# An Antibody Fv on the Helical Face of Ribosome-Binding Factor A

The target is ribosome-binding factor A from the Parcubacteria group. The binder, an antibody Fv, covers a strongly charged surface: target Glu21 to Glu23, the loop through Leu24, Glu25 and Pro27, and the helix from Glu62 to Arg73, with Gln86 at the edge. Acids dominate, Arg72 and Arg73 supply positive charge, and Phe69 offers an aromatic patch. Structures and verdicts on binding alike come from computation, not from measurement. Residues are numbered sequentially along each chain, not by an antibody scheme.

Target sequence: MNYRSERLTKVFEEELSRIIERELEFPGAIVTITSVQFSDKLEHANIGFSVFPSEKAEESLETLNENKFELRRTLAKKVTMKTMPQIDFKIDHGSENAAVVEKLLIDDNNK

Starting binder, the first incumbent: VH: EVKLHQSGAELVNPGASVKISCKAPGYTPSPINREWVKQRPGHGLEWIGEIRPRTGKPNYNEKFKDKATFTADTSSNTAYMQLSSLTSDDSAVYYCAKGQYKYWGQGTTVTVSS VL: DIELTQSPSSMYASLGERVTITCKASQDVHDSVNWFQQKPGKSPKTLIYHTDVLADGVPSRFSGSGSGQDYSLIISSLEFEDMGIYYCLQAYDDPLTFGGGTKLELK

Predicted structure:
Amino acid sequence: MNYRSERLTKVFEEELSRIIERELEFPGAIVTITSVQFSDKLEHANIGFSVFPSEKAEESLETLNENKFELRRTLAKKVTMKTMPQIDFKIDHGSENAAVVEKLLIDDNNK
Amino acid sequence: EVKLHQSGAELVNPGASVKISCKAPGYTPSPINREWVKQRPGHGLEWIGEIRPRTGKPNYNEKFKDKATFTADTSSNTAYMQLSSLTSDDSAVYYCAKGQYKYWGQGTTVTVSS
Amino acid sequence: DIELTQSPSSMYASLGERVTITCKASQDVHDSVNWFQQKPGKSPKTLIYHTDVLADGVPSRFSGSGSGQDYSLIISSLEFEDMGIYYCLQAYDDPLTFGGGTKLELK
Repeated sequence: MNYRSERLTKVFEEELSRIIERELEFPGAIVTITSVQFSDKLEHANIGFSVFPSEKAEESLETLNENKFELRRTLAKKVTMKTMPQIDFKIDHGSENAAVVEKLLIDDNNK
Repeated sequence: EVKLHQSGAELVNPGASVKISCKAPGYTPSPINREWVKQRPGHGLEWIGEIRPRTGKPNYNEKFKDKATFTADTSSNTAYMQLSSLTSDDSAVYYCAKGQYKYWGQGTTVTVSS
Repeated sequence: DIELTQSPSSMYASLGERVTITCKASQDVHDSVNWFQQKPGKSPKTLIYHTDVLADGVPSRFSGSGSGQDYSLIISSLEFEDMGIYYCLQAYDDPLTFGGGTKLELK
């Protein structure tokens, strides 16, 4: 029943994460998309993200918000949707430990 | 107010090249792209293309791909557009913009002498 | 290329009048429409982006609406400072394209 919706959410999250990583800088911080939640009519996508270290969270949110319309425009070229939802970013404080684990895995892979 | 600062007016000979700069203030957040627009007197606006400064990846309007070349210097928050093989049709005001045109430069007038 | 047709190309209006400028796209542009005001000798100034999002510092008498192929800029009560040329832009598909402009003059 919701298999296409779950696949769409995964593709959206993966492509948005790739665009953010490639095209934006977050000096002194690691920003990780943690969730994508579409509104009932796909008018909005609420994007949860985590930041390490957490002190950089508000600065990172500002960077994402300043670019959210260009992020949407870029994403619309890579994900097939009838209407690309508006993107709204929200800090996910509950996944701070997940961001730390991800950094440790990245460092291990690099050395 | 937040404004993009462009280089000054240019008077050039036919066949020459010109390079226009477009500098953003040194504030964060970092810009994702820089747009370029041509406006001839009384003729409206044409999109030339954009550049993604962090990757250096340009995206050109097909009409301008042999006319314009985009570069960027992320350390100075400056984007550049070079116009080559100038003709009288290239005489125009050129604007840069960012953030889905939320922010515009003041324009750079290029005049190609006859 | 997506063609944008603005209507009217020029108009006269009185102070306090409600003004509507339309922008018709040759295909669905999925709400990716921006509106600009340009005064003589000045760079364009963004009024509305994303169909209906008012830009910072723009008076609330400006609003935008539309969907699909049909979009409008509305000035609820015209003021003297609103004279100038208005343009729409579609940012849905490359190449990005502008409308031909609407010159708004005081009656």

## Heavy-chain Thr55Ser with light-chain Leu96Phe

Heavy-chain Thr55, in CDR-H2, packs against target Arg22. Light-chain Leu96, in CDR-L3, packs against target Arg73. In the event of both substitutions, affinity for the target will probably increase, and the pair becomes the incumbent. Ser55 now hydrogen-bonds to target Glu23, while Phe96 stays on Arg73. Heavy-chain Tyr103 loses its contacts with Glu66. A broader aromatic surface against Arg73 may help, but the two changes are not separated.

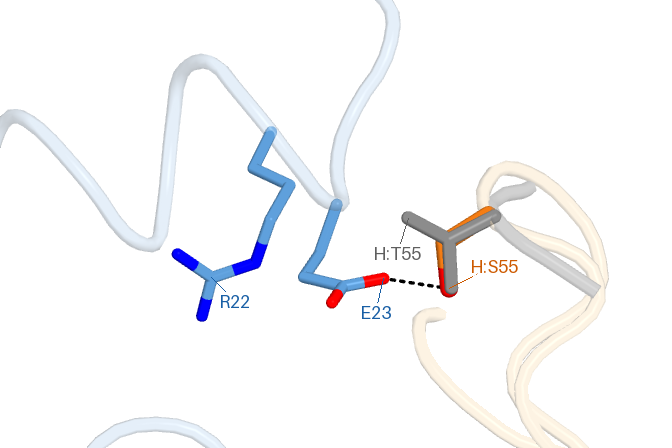
Heavy-chain Thr55Ser near target Arg22 and Glu23, with the old side chain gray, the new one orange and the target blue. Here and below, any dashes link polar atoms that lie close in one sampled model; a bond that most other predictions lack is treated as absent in the text.

## Heavy-chain Ser30Gly with heavy-chain Ile32Thr

Both residues sit in CDR-H1, and each makes a backbone hydrogen bond to target Asn67. Ile32 also packs on Glu23, Leu24, Asn67, Glu70 and Leu71. This pair, compared with the incumbent, is predicted to reduce affinity for the target by a large margin, so the incumbent stands. The model finds no dependable placement, so there are no new contacts to read. The smaller, more polar Thr32 probably fills the space beside Leu24 and Leu71 less well.

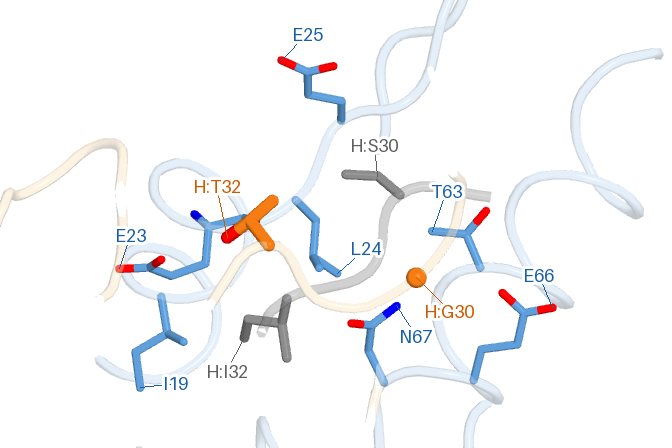
Heavy-chain Ser30Gly and Ile32Thr, with target residues including Leu24, Glu66 and Asn67.

## Heavy-chain Ser30Asn with light-chain Ser32Tyr and Val33Leu

Heavy-chain Ser30 offers its backbone hydrogen bond to target Asn67. In CDR-L1, light-chain Ser32 only grazes Arg72, and Val33 has no lasting contact. For this trio, binding to the target is predicted to be higher, and it becomes the incumbent. Asn30 keeps the backbone bond. Tyr32 packs on Phe69, Arg72 and Arg73, and its side chain hydrogen-bonds to Arg72 and to the backbone of Phe69 and Arg73. Leu33 still touches nothing steadily. The new aromatic contacts at Tyr32 are the likeliest source of the gain, though no variant isolates them.

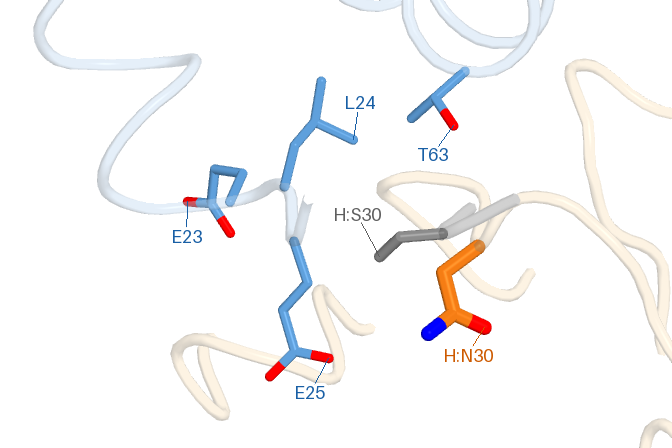
Heavy-chain Ser30Asn beside target Glu23, Leu24, Glu25 and Thr63.

## Heavy-chain Asn59Lys with light-chain Ala91Val

Asn59, in CDR-H2, has no steady contact with the target, and Ala91, in CDR-L3, lies only at the margin of Arg73. In the event of these substitutions, affinity for the target will probably decrease, and the incumbent is retained. Neither new side chain gains a firm contact. Elsewhere, light-chain Asp93 gains a salt bridge with target Lys77, but heavy-chain Ile32 loses its packing on Glu23 and its backbone bond to Asn67. Those losses fit the result, yet nothing shows which substitution causes them.

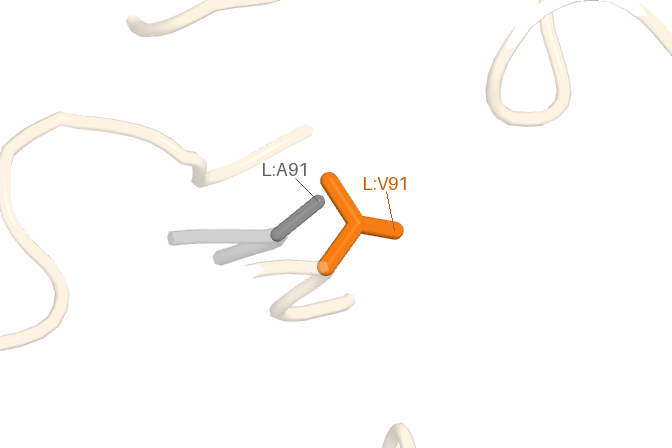
Light-chain Ala91Val, with no target residue close enough to be drawn.

## Light-chain Tyr32Arg with light-chain Tyr49Phe

Tyr32 holds the packing and hydrogen bonds described above, around target Phe69, Arg72 and Arg73. Tyr49, a framework residue, packs on Phe69. This pair, compared with the incumbent, is predicted to reduce affinity for the target severely, and it is set aside. No trustworthy pose emerges. Arg32 would bring positive charge towards Arg72 and Arg73, a probable source of repulsion.

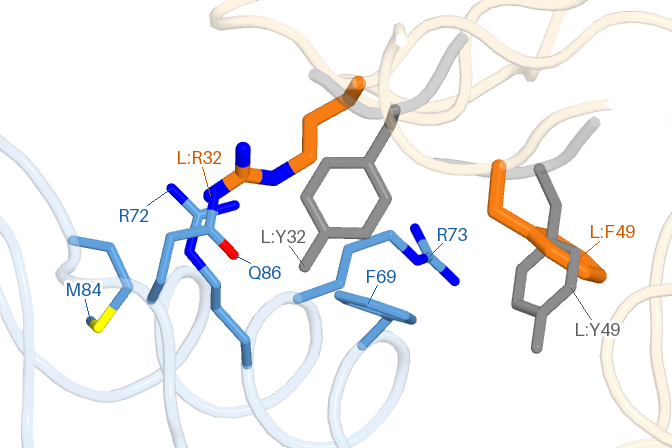
Light-chain Tyr32Arg and Tyr49Phe laid onto the earlier pose, near target Phe69, Arg72 and Arg73.

## Heavy-chain Ile32Gln and Arg52Asn with light-chain Tyr92Glu

Heavy-chain Ile32 packs among target Glu23, Leu24, Asn67, Glu70 and Leu71. Arg52, in CDR-H2, packs on Glu23 and Thr74, hydrogen-bonds to Thr74 and forms a salt bridge with Glu70, though it also sits near the like charge of Arg73. Light-chain Tyr92 has only slight contact with Arg73. For this trio, binding to the target is predicted to be lower, and the incumbent holds. The binder shifts. Gln32 hydrogen-bonds to the backbone of Glu66, Glu92 forms a salt bridge with Arg72, and Asn52 finds no steady partner. Losing the positive charge at position 52 probably costs more than these contacts return.

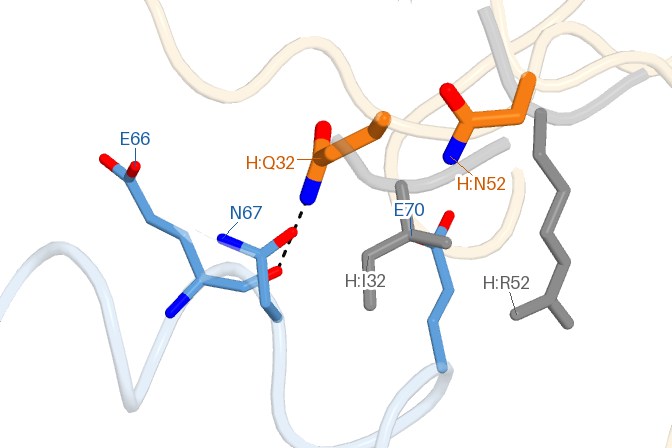
Heavy-chain Ile32Gln and Arg52Asn near target Glu66, Asn67 and Glu70, with the old binder laid onto the new pose.

## Heavy-chain Pro31Ser with heavy-chain Arg52Lys

Pro31, in CDR-H1, sits at the fringe of target Asn67, while Arg52 has the contacts just described. In the event of both substitutions, affinity for the target will probably increase, and this design becomes the incumbent. Ser31 remains peripheral. Lys52 keeps the packing on Glu23 and the salt bridge with Glu70, giving up its contacts with Thr74. Heavy-chain Asn33 gains a hydrogen bond to Glu70. Lys52 is also no longer crowded against Arg73, which may ease repulsion.

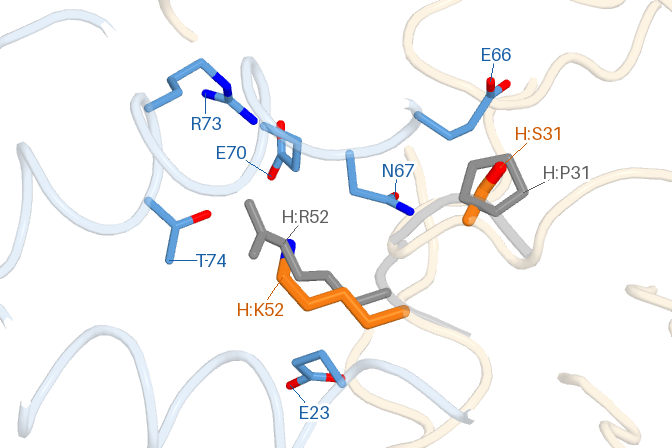
Heavy-chain Pro31Ser and Arg52Lys near target Glu23, Glu70, Arg73 and Thr74.

## Heavy-chain Gln100Tyr with light-chain His30Gln

Gln100, in CDR-H3, packs on target Glu70, and light-chain His30, in CDR-L1, scarcely reaches Arg72. This pair, compared with the incumbent, is predicted to preserve affinity for the target, so the incumbent is kept. Tyr100 moves its packing to Phe69, a natural aromatic partner, while light-chain Tyr92 loses a backbone hydrogen bond to Arg73. Gain and loss may roughly cancel.

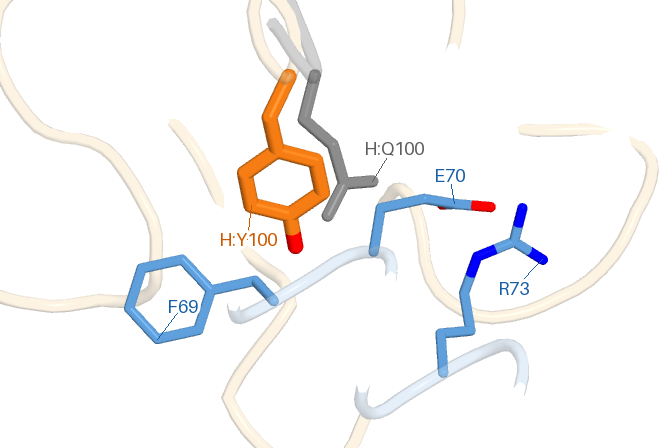
Heavy-chain Gln100Tyr near target Phe69, Glu70 and Arg73.

## Heavy-chain Asn30Ser with heavy-chain Ser31Thr and Glu50Tyr

Asn30 hydrogen-bonds through its side chain to the backbone of target Glu25, and through its own backbone to Asn67. Ser31 stays peripheral, and Glu50, in CDR-H2, forms a salt bridge with Arg73. For this trio, binding to the target is predicted to be far lower, and the incumbent remains. The model settles on no reliable pose. Tyr50 cannot supply the negative charge that pairs with Arg73, a plausible contributor.

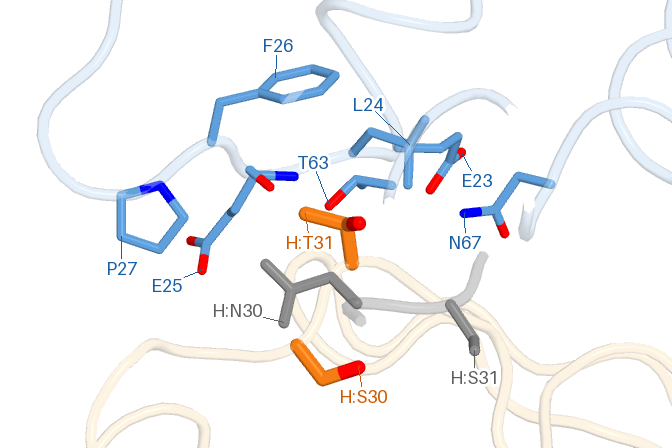
Heavy-chain Asn30Ser and Ser31Thr laid onto the earlier pose, near target Glu25, Thr63 and Asn67.

## Heavy-chain Ile32Val with heavy-chain Tyr103Gly

Ile32 packs on the same five target residues as before, and Tyr103, in CDR-H3, lightly meets Glu66. In the event of these substitutions, affinity for the target will probably decrease sharply, and the incumbent is unchanged. Val32 keeps everything except the packing on Leu71, and Gly103 makes no steady contact. Lys52 loses its salt bridge with Glu70, and Ser55 its hydrogen bond to Glu23. Reduced side-chain bulk may loosen the fit, though the retained contacts do not fully explain so large a drop.

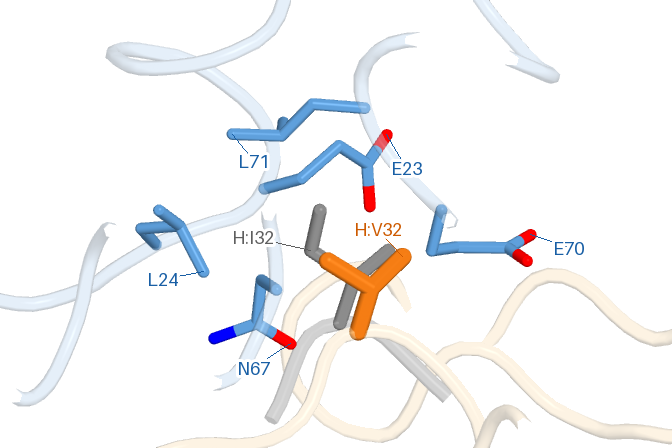
Heavy-chain Ile32Val near target Glu23, Leu24, Asn67, Glu70 and Leu71.

## Heavy-chain Gly99Trp with heavy-chain Gln100Val

Both residues lie in CDR-H3: Gly99 skims target Glu66, and Gln100 packs on Glu70. This pair, compared with the incumbent, is predicted to reduce affinity for the target drastically, and it is not carried forward. No credible placement results. Trp99 is much larger than glycine and may not fit in the space available.

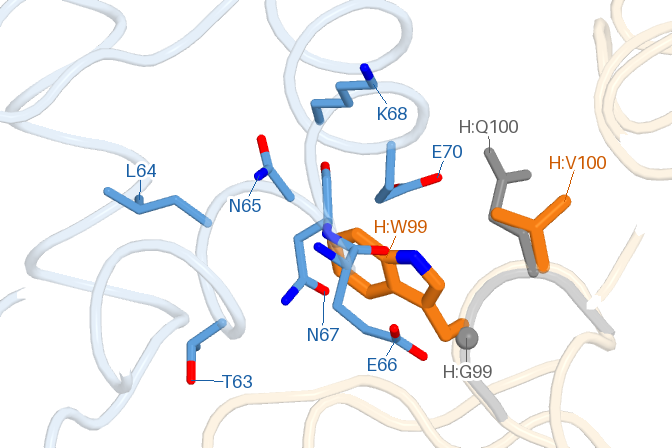
Heavy-chain Gly99Trp and Gln100Val laid onto the earlier pose, near target Glu66 and Glu70.

## Light-chain Tyr32Asp with light-chain His50Ala

Tyr32 packs on target Phe69 and Arg73 and keeps its side-chain hydrogen bonds. His50, in CDR-L2, packs on Phe69. For this pair, binding to the target is predicted to be lower, and the incumbent stays. Asp32 forms a salt bridge with Arg72, and Ala50 still packs on Phe69. The new charge pairing probably does not make up for Tyr32's lost aromatic packing.

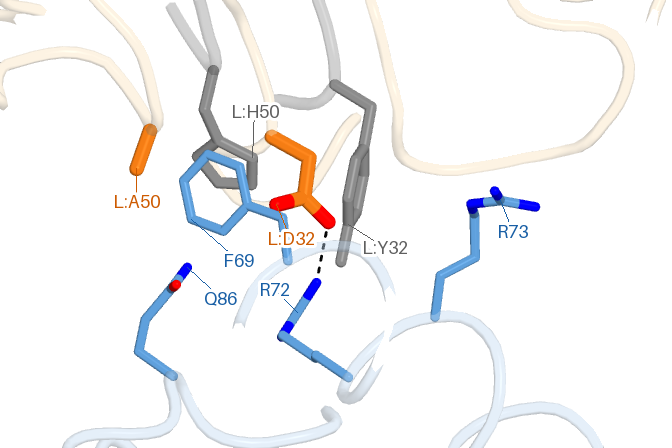
Light-chain Tyr32Asp and His50Ala near target Phe69, Arg72, Arg73 and Gln86.

## Heavy-chain Glu50Asp with heavy-chain Tyr103Val

Glu50 forms its salt bridge with target Arg73, and Tyr103 lightly meets Glu66. In the event of both substitutions, affinity for the target will probably decrease, leaving the incumbent in place. Asp50 retains the salt bridge, while Val103 has no steady contact. Heavy-chain Glu35 now sits near the like charge of Glu70, which may contribute, but the contacts give no clear explanation.

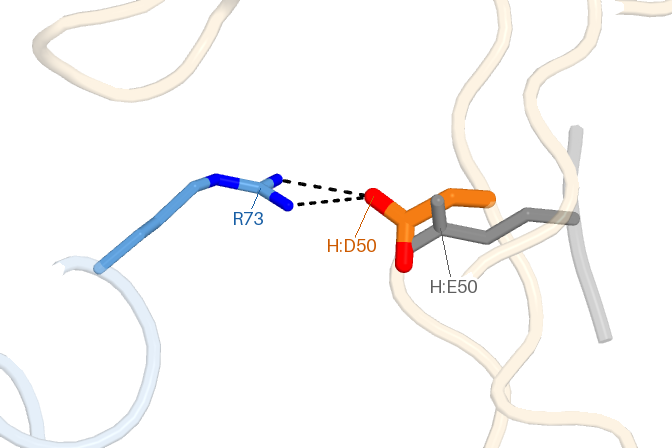
Heavy-chain Glu50Asp near target Arg73.

## Heavy-chain Ser31Asp with heavy-chain Arg54Gly

Ser31 brushes target Leu24, Glu66 and Asn67. Arg54, in CDR-H2, packs on Arg22, Glu23, Leu24 and Glu25, and its side chain hydrogen-bonds to the backbone of Glu21. This pair, compared with the incumbent, is predicted to reduce affinity for the target greatly, so the incumbent persists. The model gives no dependable pose. Gly54 has no side chain to replace arginine's reach and positive charge, which likely matters beside so many acids.

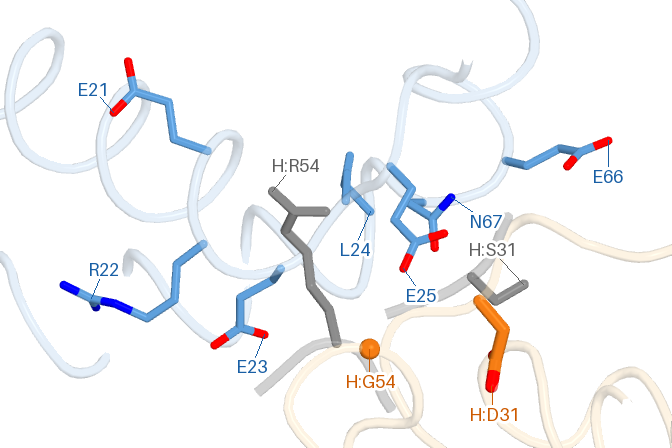
Heavy-chain Ser31Asp and Arg54Gly near target Glu21, Glu23, Glu25 and Glu66.

## Heavy-chain Ser31Leu with light-chain Val53Tyr

Ser31 again has only passing contacts, while light-chain Val53, in CDR-L2, packs on target Phe69. For this pair, binding to the target is predicted to be lower, and the incumbent is kept. Leu31 packs on Glu66, and Tyr53 remains on Phe69. A greasy side chain against a charged one is probably a poor match.

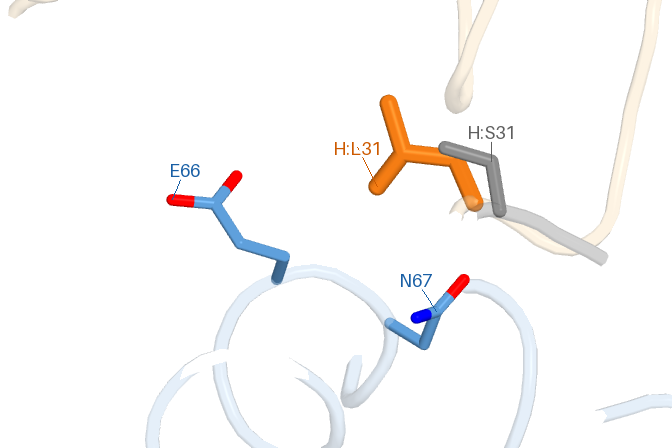
Heavy-chain Ser31Leu near target Glu66 and Asn67.

## Heavy-chain Asn33Leu with light-chain Ala91Leu

Asn33, in CDR-H1, hydrogen-bonds to target Glu70, and light-chain Ala91 borders Arg73. In the event of these substitutions, affinity for the target will probably decrease by a wide margin, and the incumbent is final. Leu33 packs on Glu70 and Leu91 on Phe69, but Arg54 loses its hydrogen bond to Glu21 and some of its packing. Leu33 cannot hydrogen-bond through its side chain, a likely cost beside an acid.

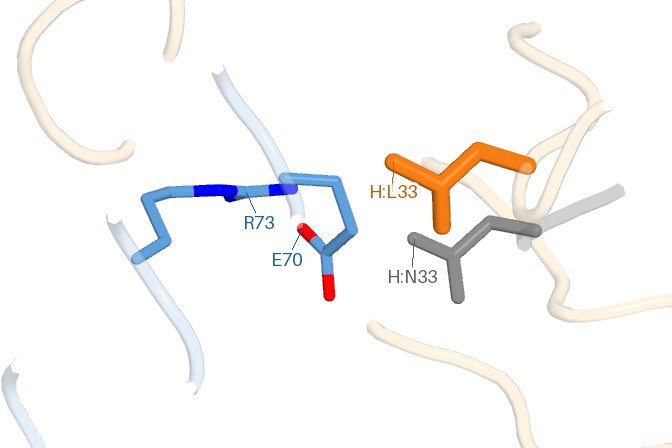
Heavy-chain Asn33Leu near target Glu70 and Arg73.

## The final design

The overall best is the design from the Pro31Ser and Arg52Lys round, which also carries the substitutions from the two earlier improvements. It is predicted to bind far better than the starting binder.

Final binder: VH: EVKLHQSGAELVNPGASVKISCKAPGYTPNSINREWVKQRPGHGLEWIGEIKPRSGKPNYNEKFKDKATFTADTSSNTAYMQLSSLTSDDSAVYYCAKGQYKYWGQGTTVTVSS VL: DIELTQSPSSMYASLGERVTITCKASQDVHDYLNWFQQKPGKSPKTLIYHTDVLADGVPSRFSGSGSGQDYSLIISSLEFEDMGIYYCLQAYDDPFTFGGGTKLELK

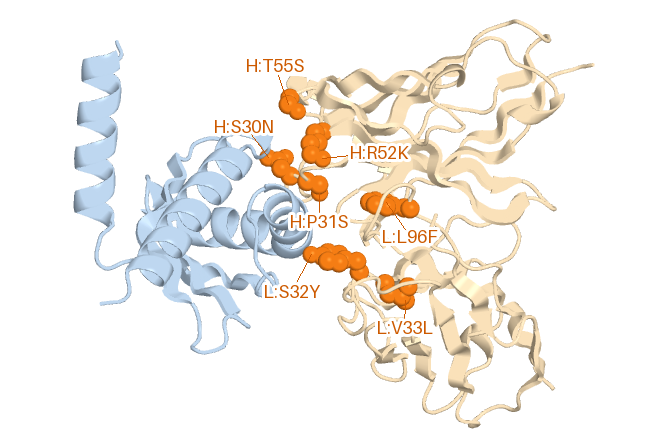
The whole final complex, with the target pale blue, the binder pale orange and the side chains that differ from the start shown as orange spheres.

## What this target wants from a binder

The predictions favor a heavy chain that matches charge with charge. Positions 52 and 54 face the acids around Glu23, Glu25 and Glu70 and appear to want long, positive side chains: lysine or arginine at 52, arginine at 54. Position 50 appears to want glutamate opposite Arg73. Aspartate keeps that salt bridge, but its round still fares worse.

In CDR-H1, isoleucine at position 32 is the safest choice, since threonine, glutamine and valine all appear in weaker designs. Asparagine suits position 33, where it can hydrogen-bond to Glu70, and position 30, where it reaches the backbone of Glu25. Serine is the favored residue at position 31; threonine, aspartate and leucine all come with losses.

On the light chain, the predictions favor tyrosine at position 32, over Phe69 and between the arginines, and phenylalanine at position 96 against Arg73. Arginine or aspartate at position 32 is best avoided, as are larger side chains in place of Ala91. In CDR-H3, tyrosine at position 103 is worth keeping, while position 100 seems to tolerate glutamine or tyrosine.

Since every round combines substitutions, these preferences remain provisional until each change is tested alone.